# Reshaping a nanobody interface with ribosomal protein uL10

The starting design was a 126-residue nanobody that sat with its CDR3 across a strand and two flanking helical regions of the target, large ribosomal subunit protein uL10 from candidate-phyla bacteria.

Target sequence: MPNERNKKLVKEIKEKIETANSITFTDYAGISADQANALRQKVKDAGGEVLVAKNTLFKAAIDENGDKSITDAKKDLEGPTMTIFGFKDPILPIKALFEFAKNIDLPKVKSAIIEGIYNSAEKVSVIKTIPSKEELLTKIVSSMNSPISGFVNTISGVQRKFIFAVNAIAKKKTEGGAN

Starting binder: QVQLVESGGGPVEAGGSLRLSCAASGRTFEDYDMAWFRQAPGKEREFLSVLEDDGDVTSIADSVKGRFTMSRDPAKITVYLQMNGLKPEDTAVYYCAAHRTLEDPDPGDAAGYHDWGQGTQVTVSS

Co-folded model of the target and the binder:
């Protein structure tokens, strides 16, 4: 039955929204099937997933979620929408997207929910320069000879705060003092 | 990931019929919708028909409505495109494509389809 199929699909989208550490909404009009599949592979390699869901079903999943920050994204679910989930590192799939779009300028970012915070397309463009968890770990390991396990457990918090600090620094220029 | 292999293409006279097959392998049988597209020389890929995993055809292009019929053999995880009343303008490479049931792209939106076969040539002579 179509109504039961839709209910199942909404539940599946809701589960992805709940488990994702980032959700990026893009306009994919003009992208070819081959380009879309290249992007899917690049995002998959970065620990994410690409989803092309019907906007009405995605909006229904947002409504069932109840999170106010994801609700702000409903306005961006208009027209052709390709959604990119980051399930592990919230930043790596966003970087993969911008690297993919470097030459073809597609897909166009509409917005992103990153660690529960709504970000406009302009803010997402800045976020692509933020070091990933792996990049931060590499820098720390390169300058230290110590057990890594404790750093790994706390680095996702560092990335989250770093994202917000970069946004604040773009306005205030106080990066070093915020840590 | 699903692997898709098309077959059944070839030359045919105008007014004739062909039946295309698309065999799917991998983890496809309950989680994917299947579609047919075609691409004529020098043109963009054109959507033809999509069939849901439960066997329902949910959309068919106006250009082929009444002439082409999509169907499925669930025992073999195979979809078919029965093409009747073939015309020279039906000459194209015919592609089988798949998207997850979780996804619901607009039917003509090839970017929403994950998996594609390599295509089978259909050539309709006058």
């Amino acid at each position: 039955m179509p109504n039961e199929r839709n209910k199942k699909l909404v539940k599946e989208i809701k589960e992805k929204i709940e488990t994702a550490n980032s959700i990026t909404f893009t306009d994919y009009a003009g992208i070819s099937a081959d380009q879309a599949n290249a992007l899917r592979q690049k995002v998959k390699d970065a620990g994410g997933e690409v989803l092309v869901a019907k906007n009405t079903l995605f909006k229904a999943a947002i409504d069932e979620n109840g999170d106010k920050s994801i609700t702000d994204a409903k306005k961006d679910l208009e027209g052709p929408t390709m959604t990119i989930f980051g399930f592990k590192d919230p930043i790596l799939p966003i970087k993969a997207l911008f690297e993919f779009a470097k030459n073809i300028d597609l897909p166009k970012v509409k917005s992103a929910i990153i660690e529960g915070i709504y970000n406009s397309a302009e803010k997402v463009s800045v976020i692509k320069t933020i070091p990933s968890k792996e990049e931060l770990l590499t820098k720390i390991v390169s300058s230290m000879n110590s057990p890594i396990s404790g750093f790994v457990n706390t680095i996702s918090g560092v990335q989250r705060k770093f994202i917000f600090a970069v946004n604040a620094i773009a306005k205030k220029k106080t990066e070093g003092g915020a840590n | 990931q699903v692997q898709l292999v098309e077959s059944g293409g070839g030359p045919v006279e105008a007014g004739g019929s062909l039946r295309l097959s698309c065999a799917a392998s991998g983890r496809t049988f309950e989680d994917y919708d299947m579609a047919w597209f075609r691409q004529a020389p020098g043109k963009e890929r054109e959507f033809l028909s999509v069939l849901e995993d439960d066997g329902d055809v949910t959309s068919i292009a106006d250009s082929v409505k009444g002439r082409f019929t999509m169907s499925r053999d669930p025992a073999k995880i195979t979809v078919y495109l029965q093409m009747n009343g073939l015309k020279p303008e039906d000459t194209a490479v015919y592609y089988c494509a798949a998207h997850r049931t979780l996804e619901d792209p607009d039917p003509g939106d090839a970017a929403g389809y994950h998996d594609w076969g390599q295509g089978t040539q259909v050539t309709v002579s006058s």

Residues are numbered sequentially along each chain, not by an antibody scheme. All structures and outcomes came from computation, and none was measured.

The binder's D33 (CDR1), E52 and D53 (CDR2) formed salt bridges with target R5. CDR3 followed the target's E49–K54 stretch and reached Y28, I31, N37 and R40, while framework W116 rested on target A33. Each variant was compared with the baseline, the best design up to that point. Swaps always refer to the binder, and their contact partners to the target.

## 1. D53T + H114Q

D53 paired with R5, while H114 in CDR3 lay against R40 and hydrogen-bonded to N37 through its backbone. Predicted affinity rose, and both swaps entered the baseline. Q114 kept the histidine's contacts and T53 made no lasting ones, so this salt bridge appeared dispensable, although the contacts did not explain the gain.

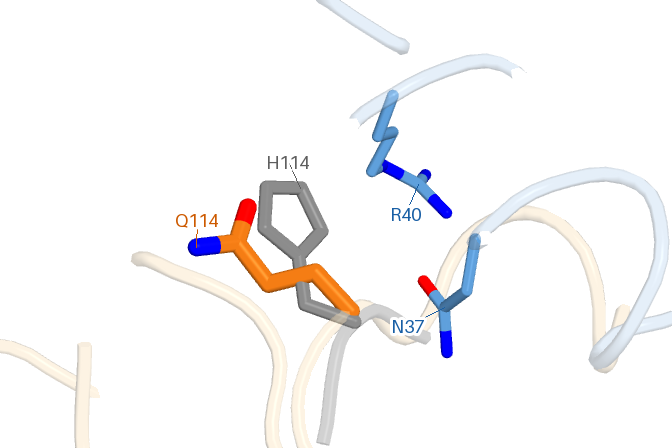
H114Q near target N37 and R40, with the old side chain gray, the new one orange and target residues blue. Dashes in these pictures mark polar contacts in a single prediction; the text follows the consensus of the predictions, so the two can differ.

## 2. L102F + D104T + D109N

Within CDR3, L102 touched L9, E12, K16 and L51; D104 bonded backbone to backbone with V52 and paired with K54; and D109 hydrogen-bonded to Y28. The combination was expected to hurt. F102 left the leucine's site, T104 only grazed Y28 and V52, and N109 lost the hydrogen bond, suggesting that the loop had loosened.

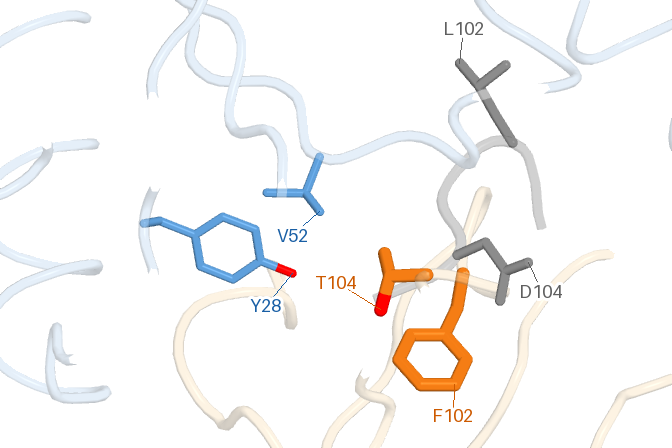
L102F + D104T near target Y28 and V52, with the old binder overlaid on the new pose.

## 3. E52F + R100M + E103D

E52 only brushed R5. In CDR3, R100 paired with E49 and bonded to the V50 backbone, while E103 lay on L51 and V52 and bonded to the latter's backbone. Predicted affinity fell steeply. M100 had no steady partner, and F52 and D103 merely skimmed R5. Methionine cannot replace arginine's polar bonds, a plausible but unisolated cause.

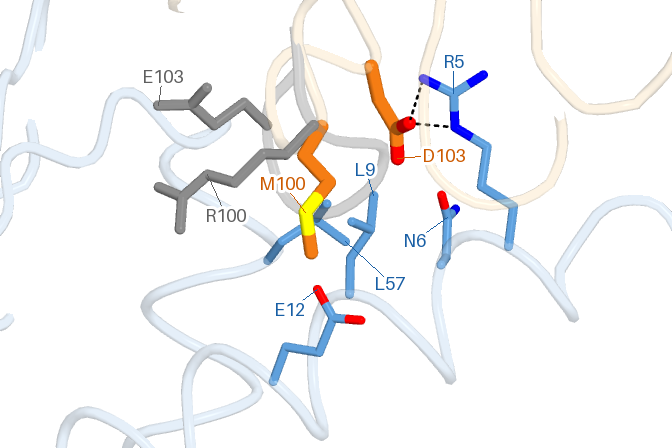
E103D + R100M near target R5, L9 and E12, with the old binder overlaid on the new pose.

## 4. L102Y + Q114Y

L102 nestled between the first helix and L51, and Q114 met N37 and R40. Two tyrosines were predicted to be severely damaging. The model could not place the binder reliably, perhaps because one or both rings were too bulky.

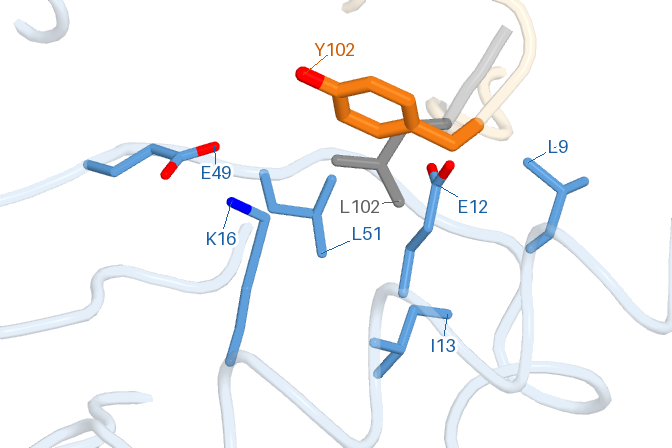
L102Y near target L9, I13 and L51, with the variant overlaid on the earlier pose.

## 5. E103D + A111V

E103 contacted L51 and V52, while A111 in CDR3 touched Y28 and I31 and bonded to R40 through its backbone. This pair was predicted to be advantageous and became the baseline. D103 retained the bond to the V52 backbone, and V111 additionally reached A36. Valine may have filled that hydrophobic patch better, though the swaps' shares could not be separated.

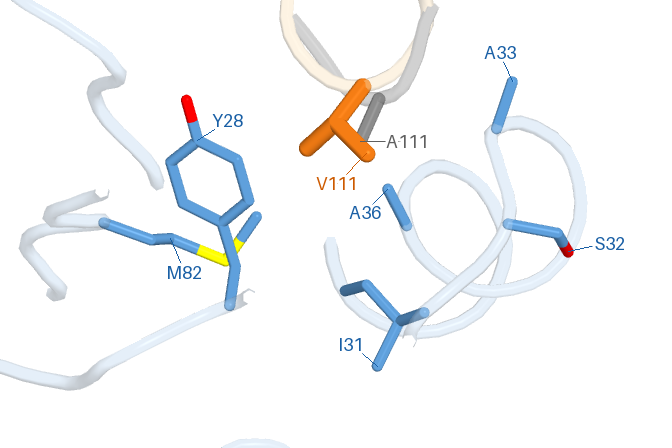
A111V near target Y28, I31 and A36.

## 6. D103T + P105A + D109F

D103 bonded to the V52 backbone, P105 in CDR3 barely reached V52, and D109 bonded to Y28. The three swaps were expected to hurt badly. T103 lost steady contact, A105 and F109 made only glancing ones, and R100 abandoned E49 and V50 for E12. The loop had probably slipped along the target.

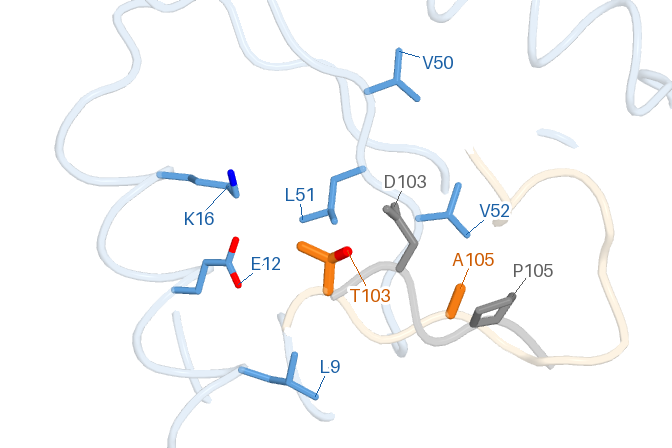
D103T + P105A near target V50, L51 and V52.

## 7. D33E + D103S

D33 paired with R5, and D103 held the V52 backbone. Predicted affinity dropped sharply. E33 preserved its salt bridge, but S103 lost the hydrogen bond and R100 again switched to E12. This pointed toward position 103, where a short hydroxyl side chain seemed a poor substitute for a carboxylate.

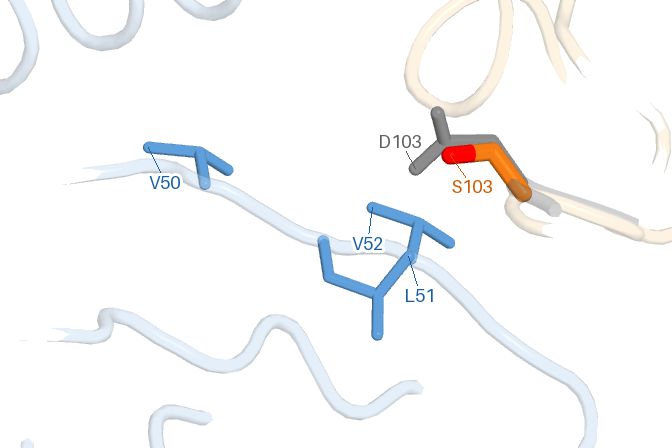
D103S beside target V50, L51 and V52.

## 8. D103F + D104E

Both aspartates bonded to the V52 backbone, and D104 also paired with K54. Replacing them was predicted to be highly damaging. F103 moved onto L9, E12, I13 and L51, E104 scarcely reached K54, and R100 lost E49 and V50. New hydrophobic contact apparently could not compensate for the lost polar anchors.

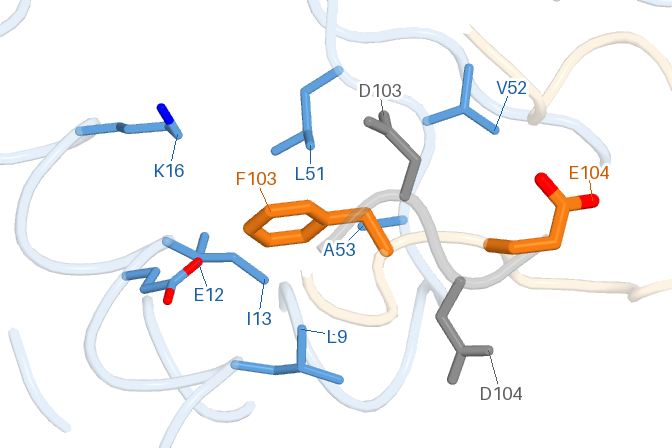
D103F + D104E near target L9, I13, L51 and V52.

## 9. D109F

D109 both leaned on Y28 and hydrogen-bonded to it. With this single swap, predicted affinity fell. F109 still lay against the tyrosine but could not form the bond, which was probably worth more than contact between the rings.

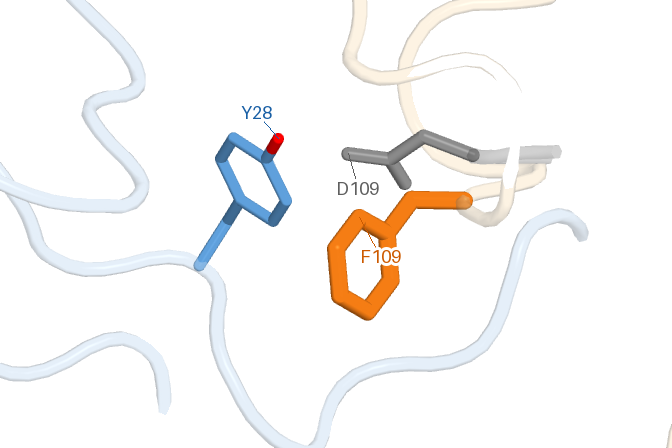
D109F beside target Y28.

## 10. D103E + Y113F

D103 bonded to the V52 backbone, whereas Y113 in CDR3 only grazed N37 and R40. The pair was expected to hurt. F113 remained peripheral, but E103 rested on L51 without bonding to V52, and R100 released V50. Glutamate had made the V52 bond earlier, so its extra length may have mattered only in this context.

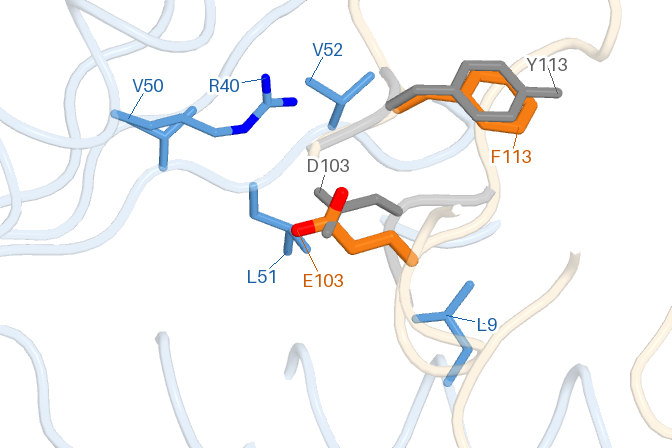
D103E + Y113F near target R40, L51 and V52.

## 11. E52Y + V111M

E52 lay against R5, and V111 covered Y28, I31 and A36. These swaps were predicted to be damaging. Y52 hardly touched R5, and M111 lost I31. Either removing a negative charge near the arginine or lengthening the compact valine could have been responsible.

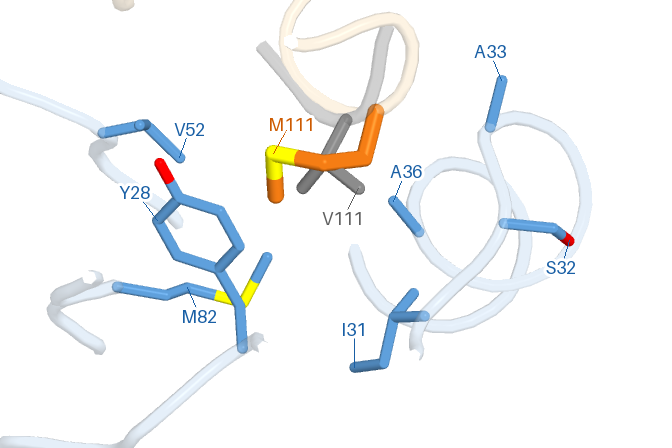
V111M near target Y28, I31 and A36.

## 12. P105A

P105 had only marginal contact with V52. Alanine was expected to help and was carried forward. A105 settled against V52 and A53 and formed a backbone hydrogen bond with V52, probably because alanine has the amide hydrogen that proline lacks. The same swap's failure in variant 6 therefore likely reflected its companions.

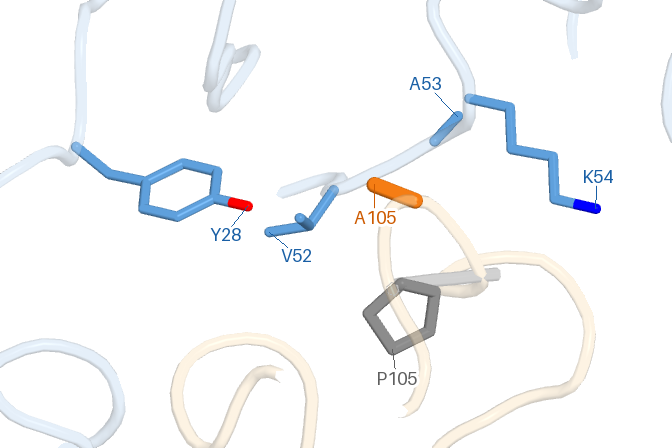
P105A near target V52, A53 and K54.

## 13. L102F

L102 now contacted L9, E12, I13, K16 and L51. Phenylalanine alone caused a large fall in predicted affinity. It only skimmed L9 and E12, and R100 lost its salt bridge with E49. As variants 2 and 4 had suggested, an aromatic ring here seemed too large for the site.

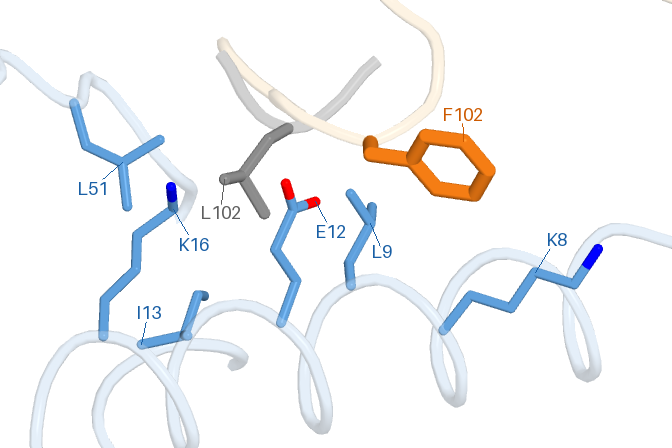
L102F near target L9, E12, I13 and L51.

## 14. L102I + Q114N

L102 occupied the site between helix and strand, and Q114 sat against R40 with its backbone bonded to N37. This variant was expected to hurt greatly. The binder shifted, leaving I102 barely touching K54 and bringing N114 onto L51 and V52. The contacts did not reveal which swap triggered the move.

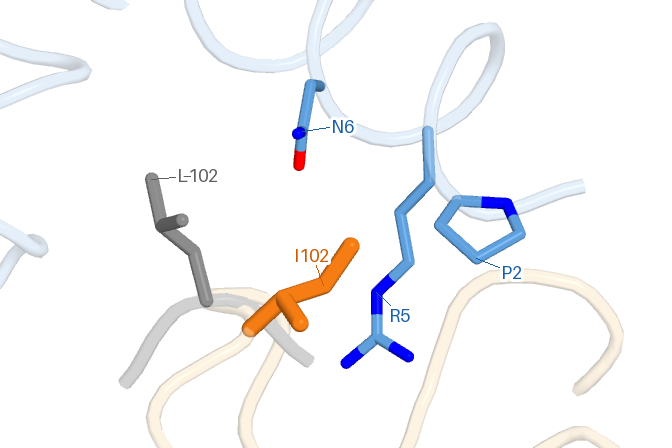
L102I near target P2, R5 and N6, with the old binder overlaid on the new pose.

## 15. D33P + R100M

D33 paired with R5, and R100 held E49 and V50 despite lying near the like-charged K16. Predicted affinity fell drastically. No dependable pose emerged, plausibly because two salt bridges were removed at once, although proline might also have distorted CDR1.

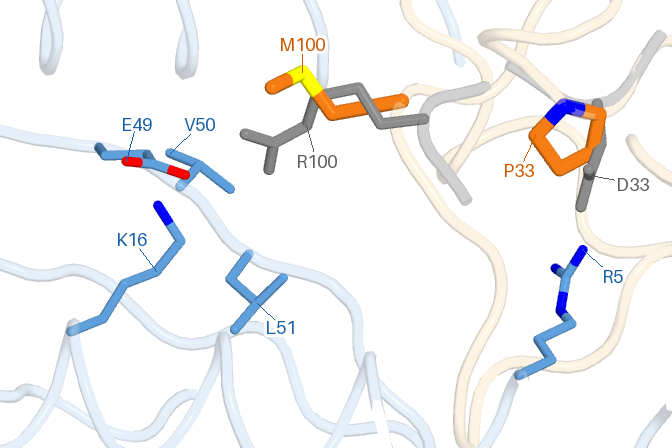
R100M + D33P near target R5, E49 and V50, with the variant overlaid on the earlier pose.

## 16. T101P + L102I + D104N

In CDR3, T101 touched R5, L102 filled its usual site, and D104 paired with R5 while contacting V52 and K54. The trio was predicted to be advantageous and became the baseline. P101 only brushed R5 and L9, while I102 kept L9, E12, I13 and L51. N104 gave up the salt bridge, retained the V52 bond and added one to the K54 backbone. That bond, or stiffening by proline, may have helped. Isoleucine evidently could fit, which cast suspicion on Q114N in variant 14.

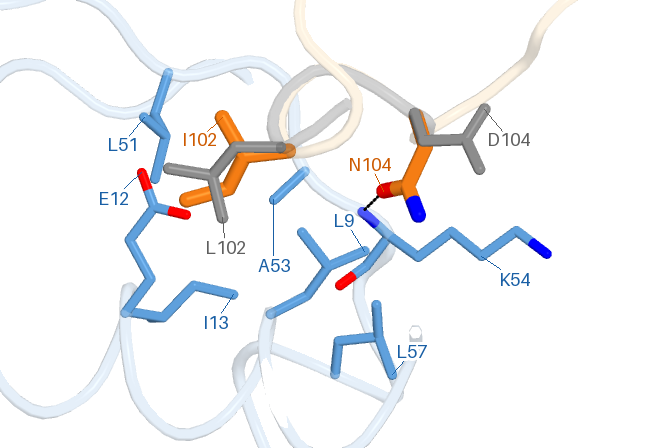
L102I + D104N near target L9, I13, L51 and K54.

## 17. A110D

A110 in CDR3 made only slight contact with A33. Aspartate was predicted to be tolerated, with no clear gain, and the baseline stood. D110 lay against A33, but a methyl group presumably offered its charge little.

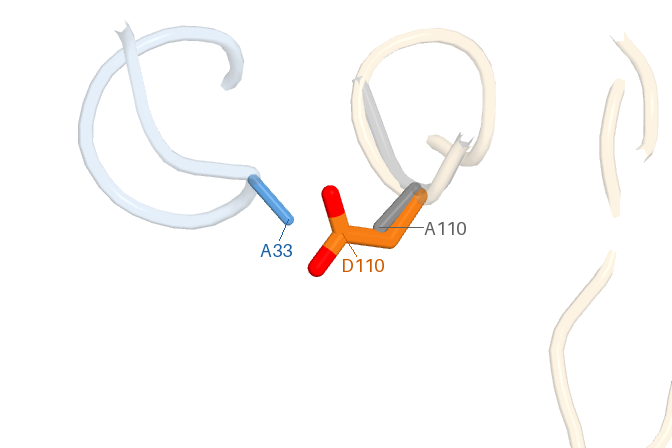
A110D beside target A33.

## The final design and what the target favored

Variant 16 was the best overall, carrying D53T, T101P, L102I, E103D, D104N, P105A, A111V and H114Q. Its interface was modelled confidently, and its predicted affinity was far above that of the starting design.

Final binder: QVQLVESGGGPVEAGGSLRLSCAASGRTFEDYDMAWFRQAPGKEREFLSVLETDGDVTSIADSVKGRFTMSRDPAKITVYLQMNGLKPEDTAVYYCAAHRPIDNADPGDAVGYQDWGQGTQVTVSS

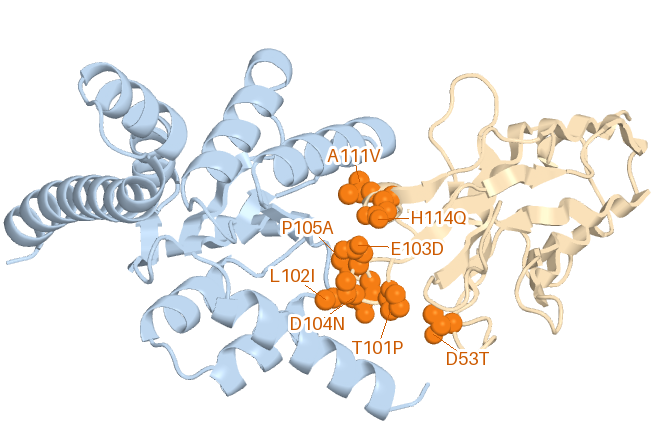
The final complex, with the target pale blue, the binder pale orange and side chains that differ from the start as orange spheres.

The predictions favored a CDR3 hydrogen-bonded along the target's V50–K54 backbone, with aspartate at binder position 103, asparagine or aspartate at 104, and alanine rather than proline at 105. Two compact hydrophobic side chains flanked these bonds: leucine or isoleucine at 102 against target L9, I13 and L51, and valine at 111 against Y28 and I31. The best designs also kept R100 for target E49, D33 and E52 for R5, a polar D109, Q114 against R40, and W116 on A33.

The clearest swaps to avoid were phenylalanine at 102 or 109. On the weaker evidence of combined swaps, the predictions also disfavored removing R100, shortening Q114, or giving position 103 a hydroxyl or aromatic side chain.